Biochemist: The target is a fimbrial-type adhesion domain-containing protein from Pseudomonas.

Its sequence: MKRQIIAVSLLMVASSVQFANAAASDGTINFTGAITAETCTINVNNNGSSPSVILPTVSTAGMNAVGLTKGSTALNFALTACTGTASNASVFFQGGSGITVNGTVANTAPSGVAATGIALQINDSGNFPVTIGSSNQLTSSLTPIANGNASMAYTVQYVTTNPAPTAGKFAGAVMYSINYQ

The starting nanobody, numbered sequentially along the chain: DVQLVESGGGLVQPGGSLRLSCAASGFTFSTAAMGWFRQAPGKEREFIGAIGPSGGNPYYAVSEKGRFTISRDNSKNTLYLQMNSLRPEDTAVYYCAARSGYYASRNRDEYDYWGQGTLVTVSS

Predicted structure:
């Protein structure tokens, strides 16, 4: 079952700023995390920490349903010279602008030339889709750091978001952080 | 009203086979990713496998690969789980789940709708 948190308090406070014998809260949201001095040298596809990944040009042929994928391309993270005491690492792909509500990379190519009905799906080493921006990434796909090294093999591929995608260009980006545990 | 109704559970001997069905209604089945989960007594609900809207490449928990097969029939709004070579540790309540997103997930908190479950007992 999903837990939904409904924050209603902002709607009641807009002009008043109310205070006084204030009503009980609607709830408490707790945040837990850490900042570490751990560092690693990061290479993605052997091209530094911020490479351009070239995707194949694929046909729309057969793309007649939602959730079909084409053009799986390596997205490999090599961590080396890791310092500190963390035992495991994973890649945390960050949500935000350019990320769809389904946790895929949106096509940000100009509307006159953009392919439509297409996003990018990232899969982890077990070939499961990653939901970009989800905290589930913190416990999924953890990779041991051994002798200051870790190797994390992802793939990236086009994924259909409707049953009738159109040909065009694709451009997209995702920011990431290394999650140390 | 979204409904997911599992059926096909029951008692089966070790080494036997069982096929579960999940009849879906109240949403557009053909655009929803679907999953199978199970919950043994005293344990957390665990992921078995998932399948995207098109029914293409299903995804399986590593431990279940090779024994279980997930399929779907979008013309019948039905999800299936074929379980072979059953073991006593497969005894659990089996749940189907649907998410409104268009691709599979192993994370149970990403599924919006759940069936009531069907009991599978594997016992000699």
């Amino acid at each position: 079952m999903k837990r939904q948190i409904i924050a209603v308090s902002l709607l009641m406070v807009a002009s008043s700023v109310q205070f006084a014998n204030a009503a009980a809260s609607d709830g408490t949201i707790n945040f837990t995390g850490a900042i570490t001095a751990e560092t690693c040298t990061i290479n993605v596809n052997n091209n530094g920490s911020s490479p351009s990944v070239i995707l194949p040009t694929v046909s729309t042929a057969g793309m007649n349903a939602v959730g079909l994928t084409k053009g799986s391309t390596a997205l490999n993270f090599a961590l080396t010279a890791c310092t500190g005491t963390a035992s495991n690492a994973s890649v945390f792909f960050q949500g935000g602008s350019g990320i769809t509500v389904n946790g895929t990379v949106a096509n940000t190519a100009p509307s006159g030339v953009a392919a439509t009905g297409i996003a990018l799906q990232i899969n982890d080493s077990g070939n499961f889709p990653v939901t970009i921006g989800s905290s589930n990434q913190l416990t999924s796909s953890l990779t041991p750091i051994a002798n200051g090294n870790a190797s994390m093999a992802y793939t990236v591929q086009y994924v259909t978001t409707n049953p009738a995608p159109t040909a065009g260009k694709f451009a997209g980006a995702v920011m990431y952080s290394i999650n140390y545990q | 009203d979204v409904q997911l109704v599992e059926s096909g559970g029951g008692l089966v001997q070790p080494g036997g086979s069982l096929r579960l069905s999940c009849a879906a209604s109240g949403f557009t089945f053909s655009t929803a990713a679907m999953g199978w989960f199970r919950q043994a007594p005293g344990k957390e609900r665990e992921f078995i496998g998932a399948i995207g809207p098109s029914g293409g490449n299903p995804y399986y928990a590593v431990s279940e690969k090779g024994r279980f097969t997930i399929s779907r029939d979008n013309s019948k709004n039905t999800l299936y789980l074929q379980m072979n070579s059953l073991r006593p540790e497969d005894t659990a309540v089996y749940y189907c789940a649907a998410r409104s997103g268009y691709y599979a997930s192993r994370n149970r908190d990403e599924y919006d709708y759940w069936g009531q479950g069907t009991l599978v007992t594997v016992s000699s």

Structural biologist: All the structures and outcomes here are computed predictions, untested by experiment.

Biochemist: With N107Y in the binder, is binding tightened or loosened?

Structural biologist: Greatly tightened, by prediction, so this becomes the working design. Both asparagine and tyrosine at this CDR3 position rest against the target's Asn136, but the ring may offer it a broader surface. Elsewhere, binder Thr31 now meets target Val66, and binder Arg99 gains a hydrogen bond to target Thr131.

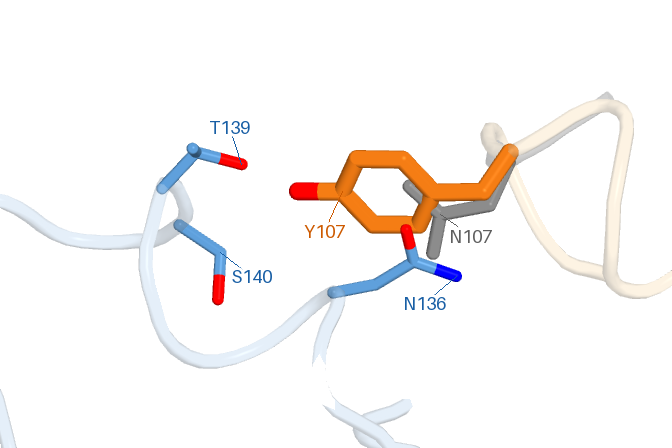
N107Y, with the old side chain gray, the new one orange, and target residues Asn136, Thr139 and Ser140 blue. In every panel, a dashed line is a polar contact in that particular model; the text counts only contacts that most of the models share.

Biochemist: Good or bad for binding: R99Y?

Structural biologist: Very bad in the predictions, so arginine stays. This CDR3 residue loses its hydrogen bond to target Thr131, and the tyrosine only grazes target Asn102. Binder Thr31 also leaves target Val66, and binder Glu110 stops bonding to target Ser134. A rigid ring probably cannot place a hydrogen-bond donor where the flexible arginine does.

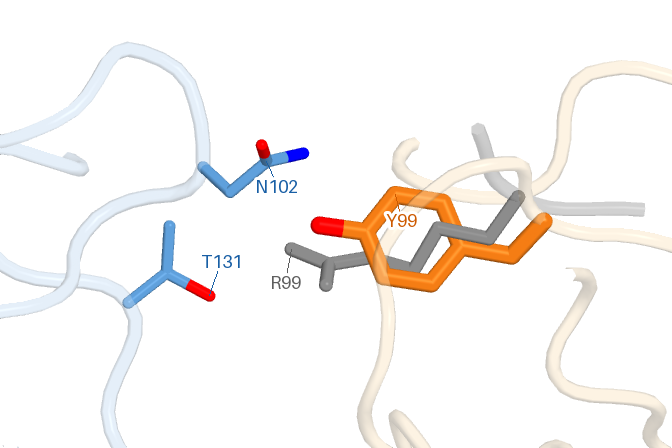
R99Y with target residues Asn102 and Thr131.

Biochemist: Say we engineer R106K into the binder. Gain, loss, or no real change?

Structural biologist: No real change is predicted, and we keep Arg106. Lysine preserves both the salt bridge from CDR3 to target Asp124 and the packing against target Phe128. Either long, positively charged side chain seems to serve.

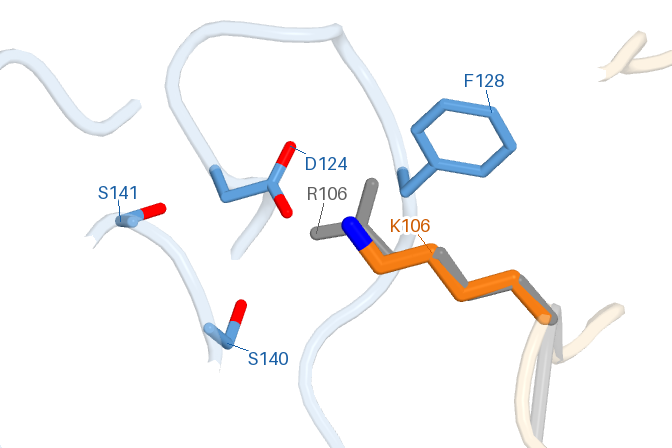
R106K with target residues Asp124, Phe128, Ser140 and Ser141.

Biochemist: Does T31S, in CDR1, tighten or loosen binding?

Structural biologist: Seemingly neither, as modelled, and threonine remains. Thr31 lies against target Val66, while serine, a methyl group smaller, hardly reaches it. That contact appears to contribute little.

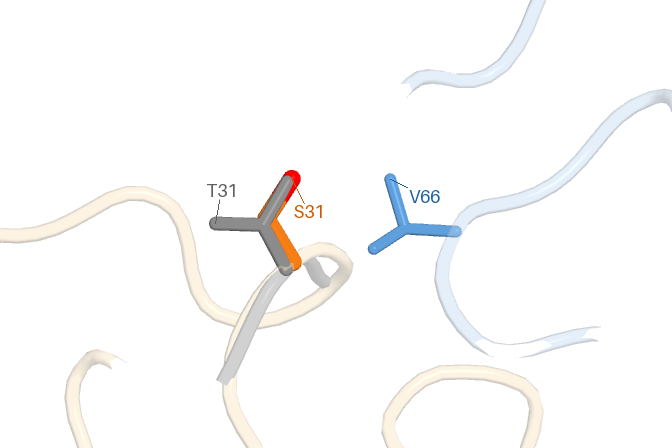
T31S with target residue Val66.

Biochemist: Is Y107G good or bad for binding?

Structural biologist: Bad, by a large predicted margin, so tyrosine stays. Tyr107 sits against target Asn136, but the glycine variant cannot be placed reliably on the target, so its contacts are unknown. Removing the ring and making the loop more flexible could both be costly.

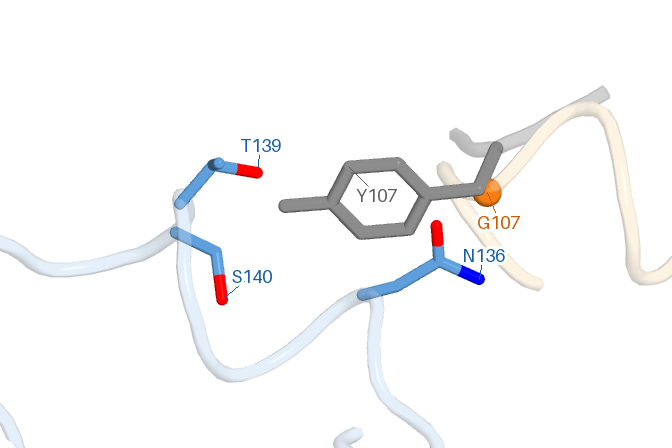
Y107G with target residues Asn136, Thr139 and Ser140.

Biochemist: Suppose we put in E110G. Gain, loss, or no real change?

Structural biologist: A large computed loss, and we keep glutamate. Glu110, in CDR3, hydrogen-bonds to the target's Thr131, Ser134 and Asn136. Glycine has no side chain to accept those bonds, which is a plausible cause, though this variant also yields no trustworthy arrangement to inspect.

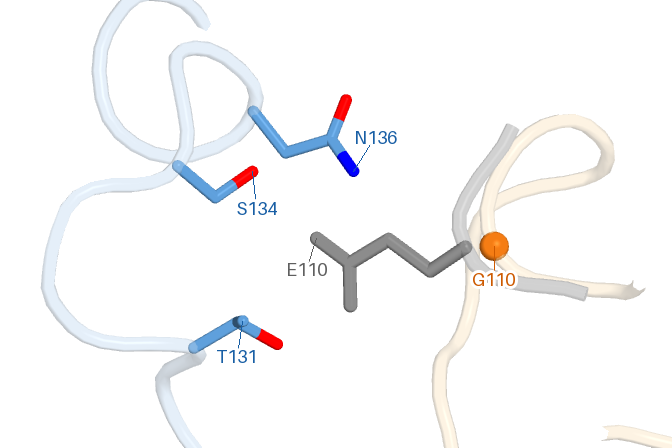
E110G with target residues Thr131, Ser134 and Asn136.

Biochemist: With G101R, is binding tighter or looser?

Structural biologist: Tighter, the prediction says, and the substitution joins the working design. Glycine at this CDR3 position scarcely meets target Asn102, whereas arginine lies along that residue and hydrogen-bonds to its backbone. The added reach probably explains the gain. Around target Thr131, binder Tyr103 trades a hydrogen bond for packing, and binder Glu110 loses its packing.

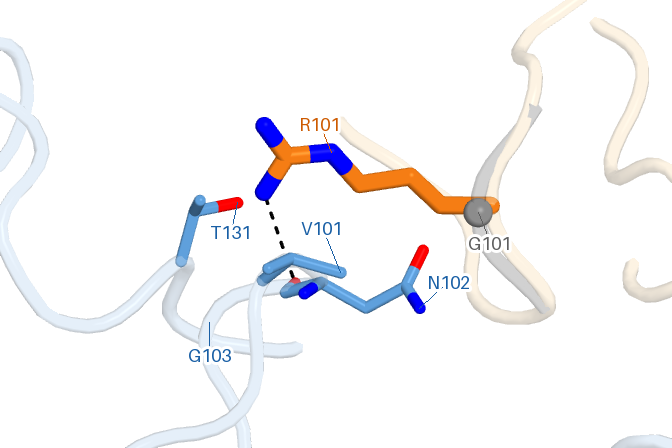
G101R with target residues Val101, Asn102, Gly103 and Thr131.

Biochemist: Good or bad: Y107Q?

Structural biologist: Bad for predicted binding, so it is dropped. Glutamine still contacts target Asn136, and binder Glu110 now packs there too, while binder Tyr103 loses touch with target Gln121. Like the original asparagine, this amide seems a poor stand-in for an aromatic ring.

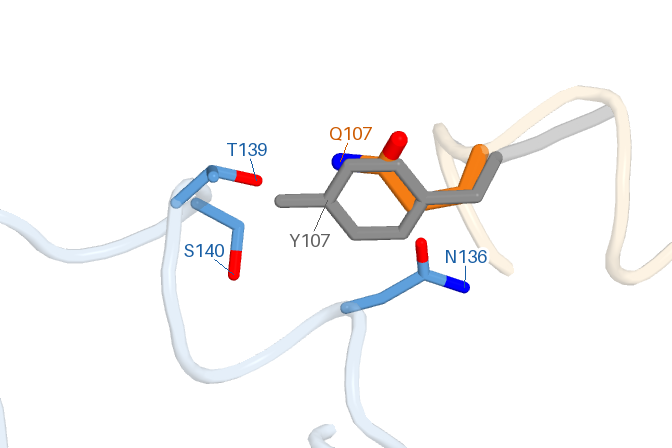
Y107Q with target residues Asn136, Thr139 and Ser140.

Biochemist: Say the next trial is Y103I. Gain, loss, or no real change?

Structural biologist: A predicted gain, and it is carried forward. Isoleucine gives up this CDR3 tyrosine's hydrogen bonds to the backbone of target Asn102 and Gly103, along with its packing on Asn102, but still nestles against the target's Thr104, Gln121, Pro129 and Thr131.

Other binder residues adjust. Arg101 moves its hydrogen bond to the backbone of target Val101, the backbone of Tyr102 bonds to target Asn102, and Ser54 forms a backbone-to-backbone bond with target Val66. A compact hydrophobic side chain may let the loops settle more favorably.

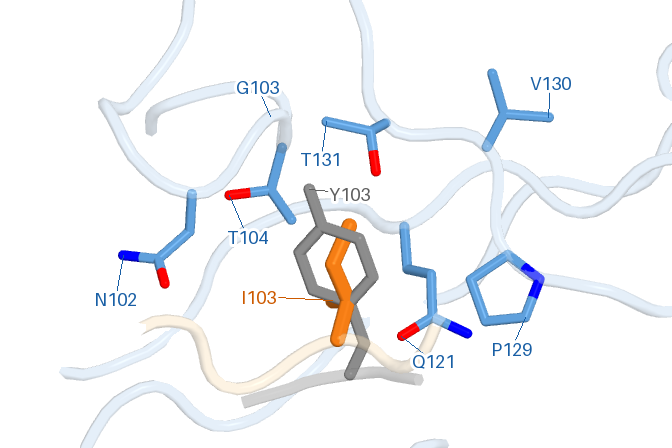
Y103I with target residues including Asn102, Thr104, Gln121, Pro129 and Thr131.

Biochemist: Is binding tightened or loosened by Y59V, in CDR2?

Structural biologist: Neither, judging by the prediction, so Tyr59 stays. Tyrosine spans the target's Asn127, Phe128 and Pro129, and valine reaches only Phe128. The wider coverage apparently adds little.

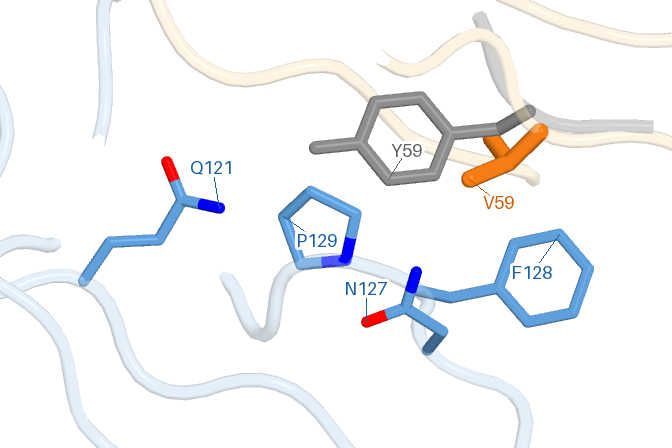
Y59V with target residues Gln121, Asn127, Phe128 and Pro129.

Biochemist: And the charge reversal E110R, good or bad?

Structural biologist: Bad, as computed, and glutamate is retained. Arginine packs against target Asn136 and hydrogen-bonds to it, but the bonds to target Thr131 and Ser134 disappear. New packing between binder Arg101 and target Val101 does not make up the difference. Those target hydroxyls seem better matched by a carboxylate than by a longer side chain that donates hydrogen bonds.

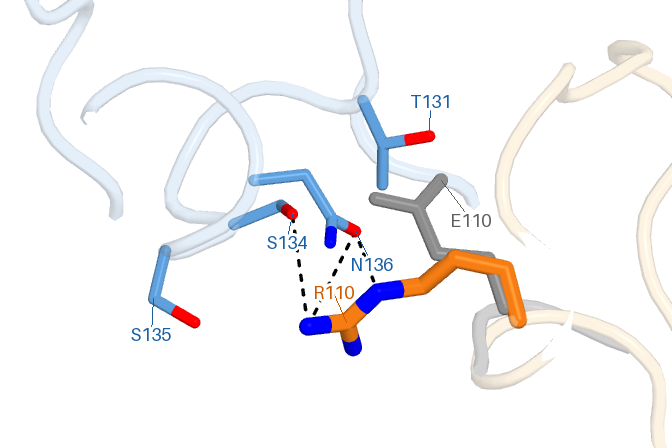
E110R with target residues Thr131, Ser134, Ser135 and Asn136.

Biochemist: If we introduce T31V, is that a gain, a loss, or no real change?

Structural biologist: No real change in expected binding, so threonine stays. Valine has nearly the same shape and touches target Val66 as threonine does. Taken with the serine trial, this suggests that neither threonine's hydroxyl nor its methyl is essential.

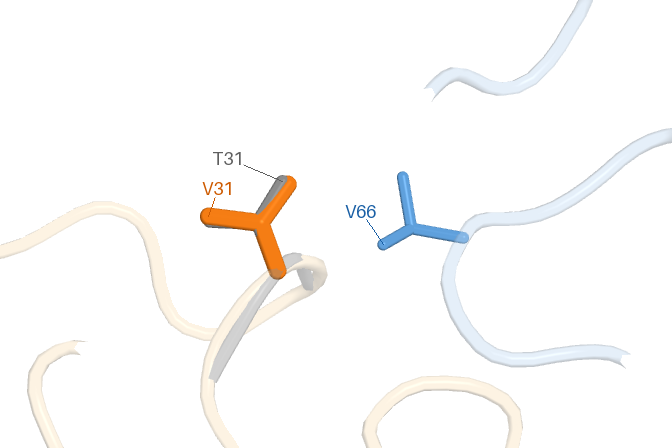
T31V with target residue Val66.

Biochemist: With A104S, is binding tightened or loosened?

Structural biologist: Seemingly neither in the modelled complex, and we keep alanine. At this CDR3 position alanine just brushes target Pro129, and serine makes fuller contact. Its hydroxyl finds no hydrogen bond to the target, which may be why closer contact brings no clear benefit.

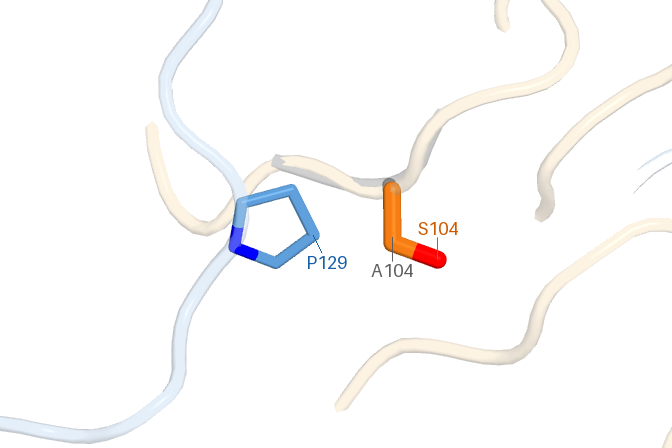
A104S with target residue Pro129.

Biochemist: Good or bad for binding: P53L?

Structural biologist: Predicted to be very bad, so proline stays. Pro53, in CDR2, fits against target Val66 and Gly67, while leucine keeps only Val66. Binder Ser54 loses both its backbone bond to Val66 and its contact with target Leu68, and binder Thr31 also comes away from Val66. Proline's small, rigid ring probably shapes the loop for a close approach that leucine disrupts.

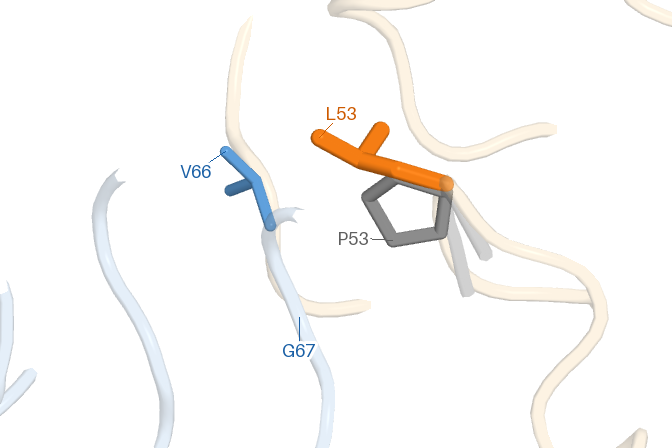
P53L with target residues Val66 and Gly67.

Biochemist: Say we build in N57E. Gain, loss, or no real change?

Structural biologist: No real change is computed, and asparagine remains. This CDR2 residue only skims the target's Gly67 and Thr69, and glutamate makes no lasting contact. The backbone bond between binder Ser54 and target Val66 also goes, which suggests that losing that bond alone does not explain the P53L result.

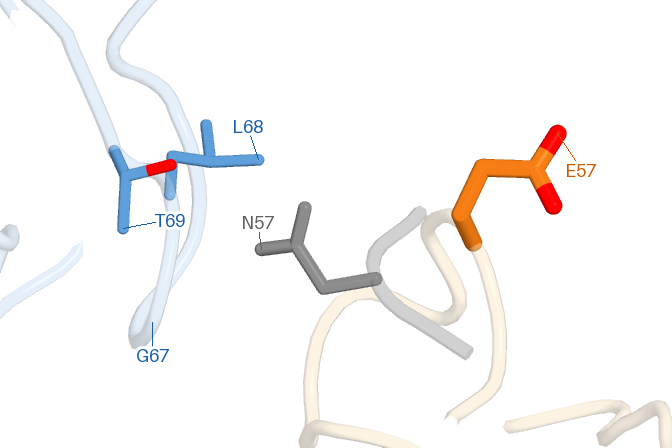
N57E with target residues Gly67, Leu68 and Thr69.

Biochemist: Does Y107L tighten or loosen binding?

Structural biologist: It is predicted to loosen it, so we keep tyrosine. Leucine touches target Ser140 as well as Asn136, binder Arg106 gains a hydrogen bond to target Ser141, and binder Glu110 packs against Asn136. However, hydrogen bonds are lost from binder Asp109 to Asn136 and from Glu110 to target Thr131. Hydrophobic bulk alone seems insufficient, and the flat ring may fit better beside those polar contacts.

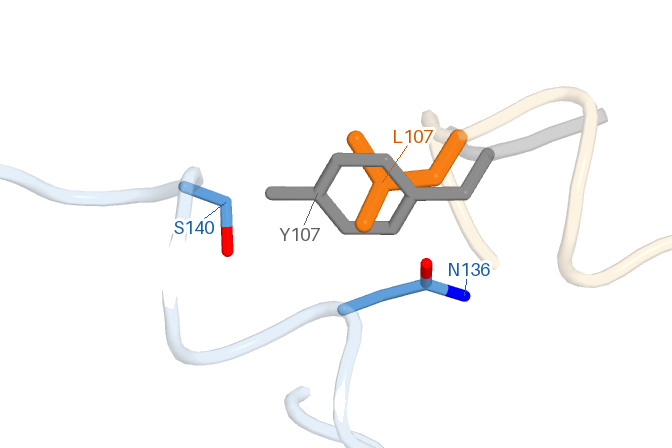
Y107L with target residues Asn136 and Ser140.

Biochemist: Is Y59N good or bad?

Structural biologist: Neither, by prediction, and the working design is unchanged. Asparagine keeps the contact with target Phe128 and replaces tyrosine's packing on target Asn127 and Pro129 with a hydrogen bond to the Asn127 backbone. Binder Ser54 loses its bond to target Val66, and binder Ile103 leaves target Thr131. These changes may offset each other or simply be minor.

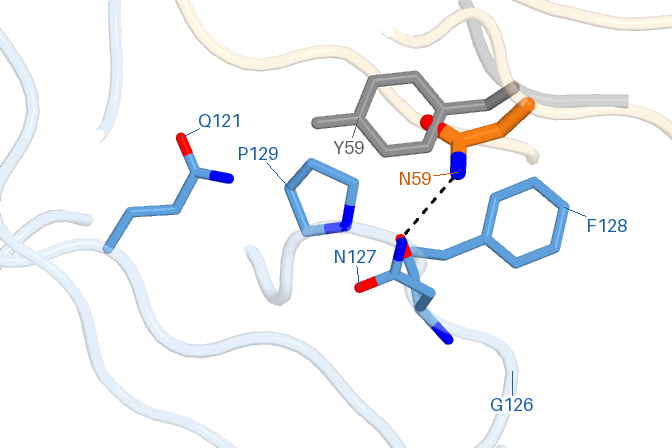
Y59N with target residues including Asn127, Phe128 and Pro129.

Biochemist: Which design ranks best overall?

Structural biologist: The one carrying N107Y, G101R and Y103I, all in CDR3. Its predicted binding is far better than the starting design's, and its interface is modelled with confidence.

Its sequence: DVQLVESGGGLVQPGGSLRLSCAASGFTFSTAAMGWFRQAPGKEREFIGAIGPSGGNPYYAVSEKGRFTISRDNSKNTLYLQMNSLRPEDTAVYYCAARSRYIASRYRDEYDYWGQGTLVTVSS

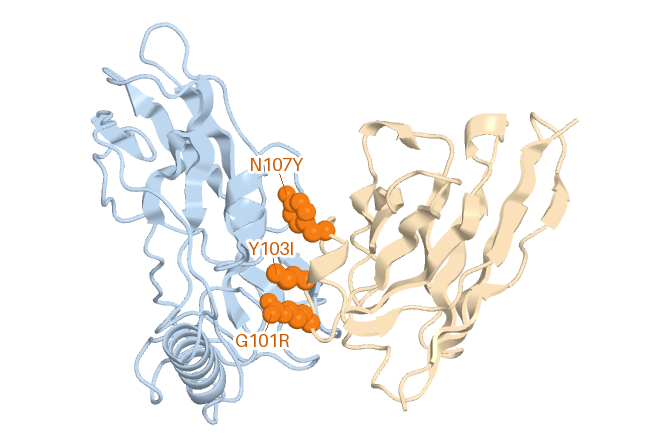
The whole final complex, with the target pale blue, the binder pale orange, and the substituted side chains Arg101, Ile103 and Tyr107 as orange spheres.

Biochemist: So what does this target want from a binder?

Structural biologist: The predictions favor an interface carried mainly by CDR3. They prefer tyrosine at 107 against target Asn136, and the compact, hydrophobic isoleucine at 103 against the patch around target Pro129. For hydrogen bonding, they favor arginine at 99 reaching target Thr131, arginine at 101 reaching the target backbone near Val101, and glutamate at 110 engaging target Thr131, Ser134 and Asn136. At 106, either arginine or lysine pairs with target Asp124. In CDR2, they favor proline at 53 against target Val66 and Gly67.

Binder Phe47, Tyr102 and Asp109 also contact the target, but no trial tests their importance. Binder positions 31, 57, 59 and 104 tolerate the substitutions tried, so gaining or losing a contact is not enough to judge a design. The predictions argue against glycine, an amide or leucine at 107, glycine or arginine at 110, tyrosine at 99, and leucine in place of Pro53.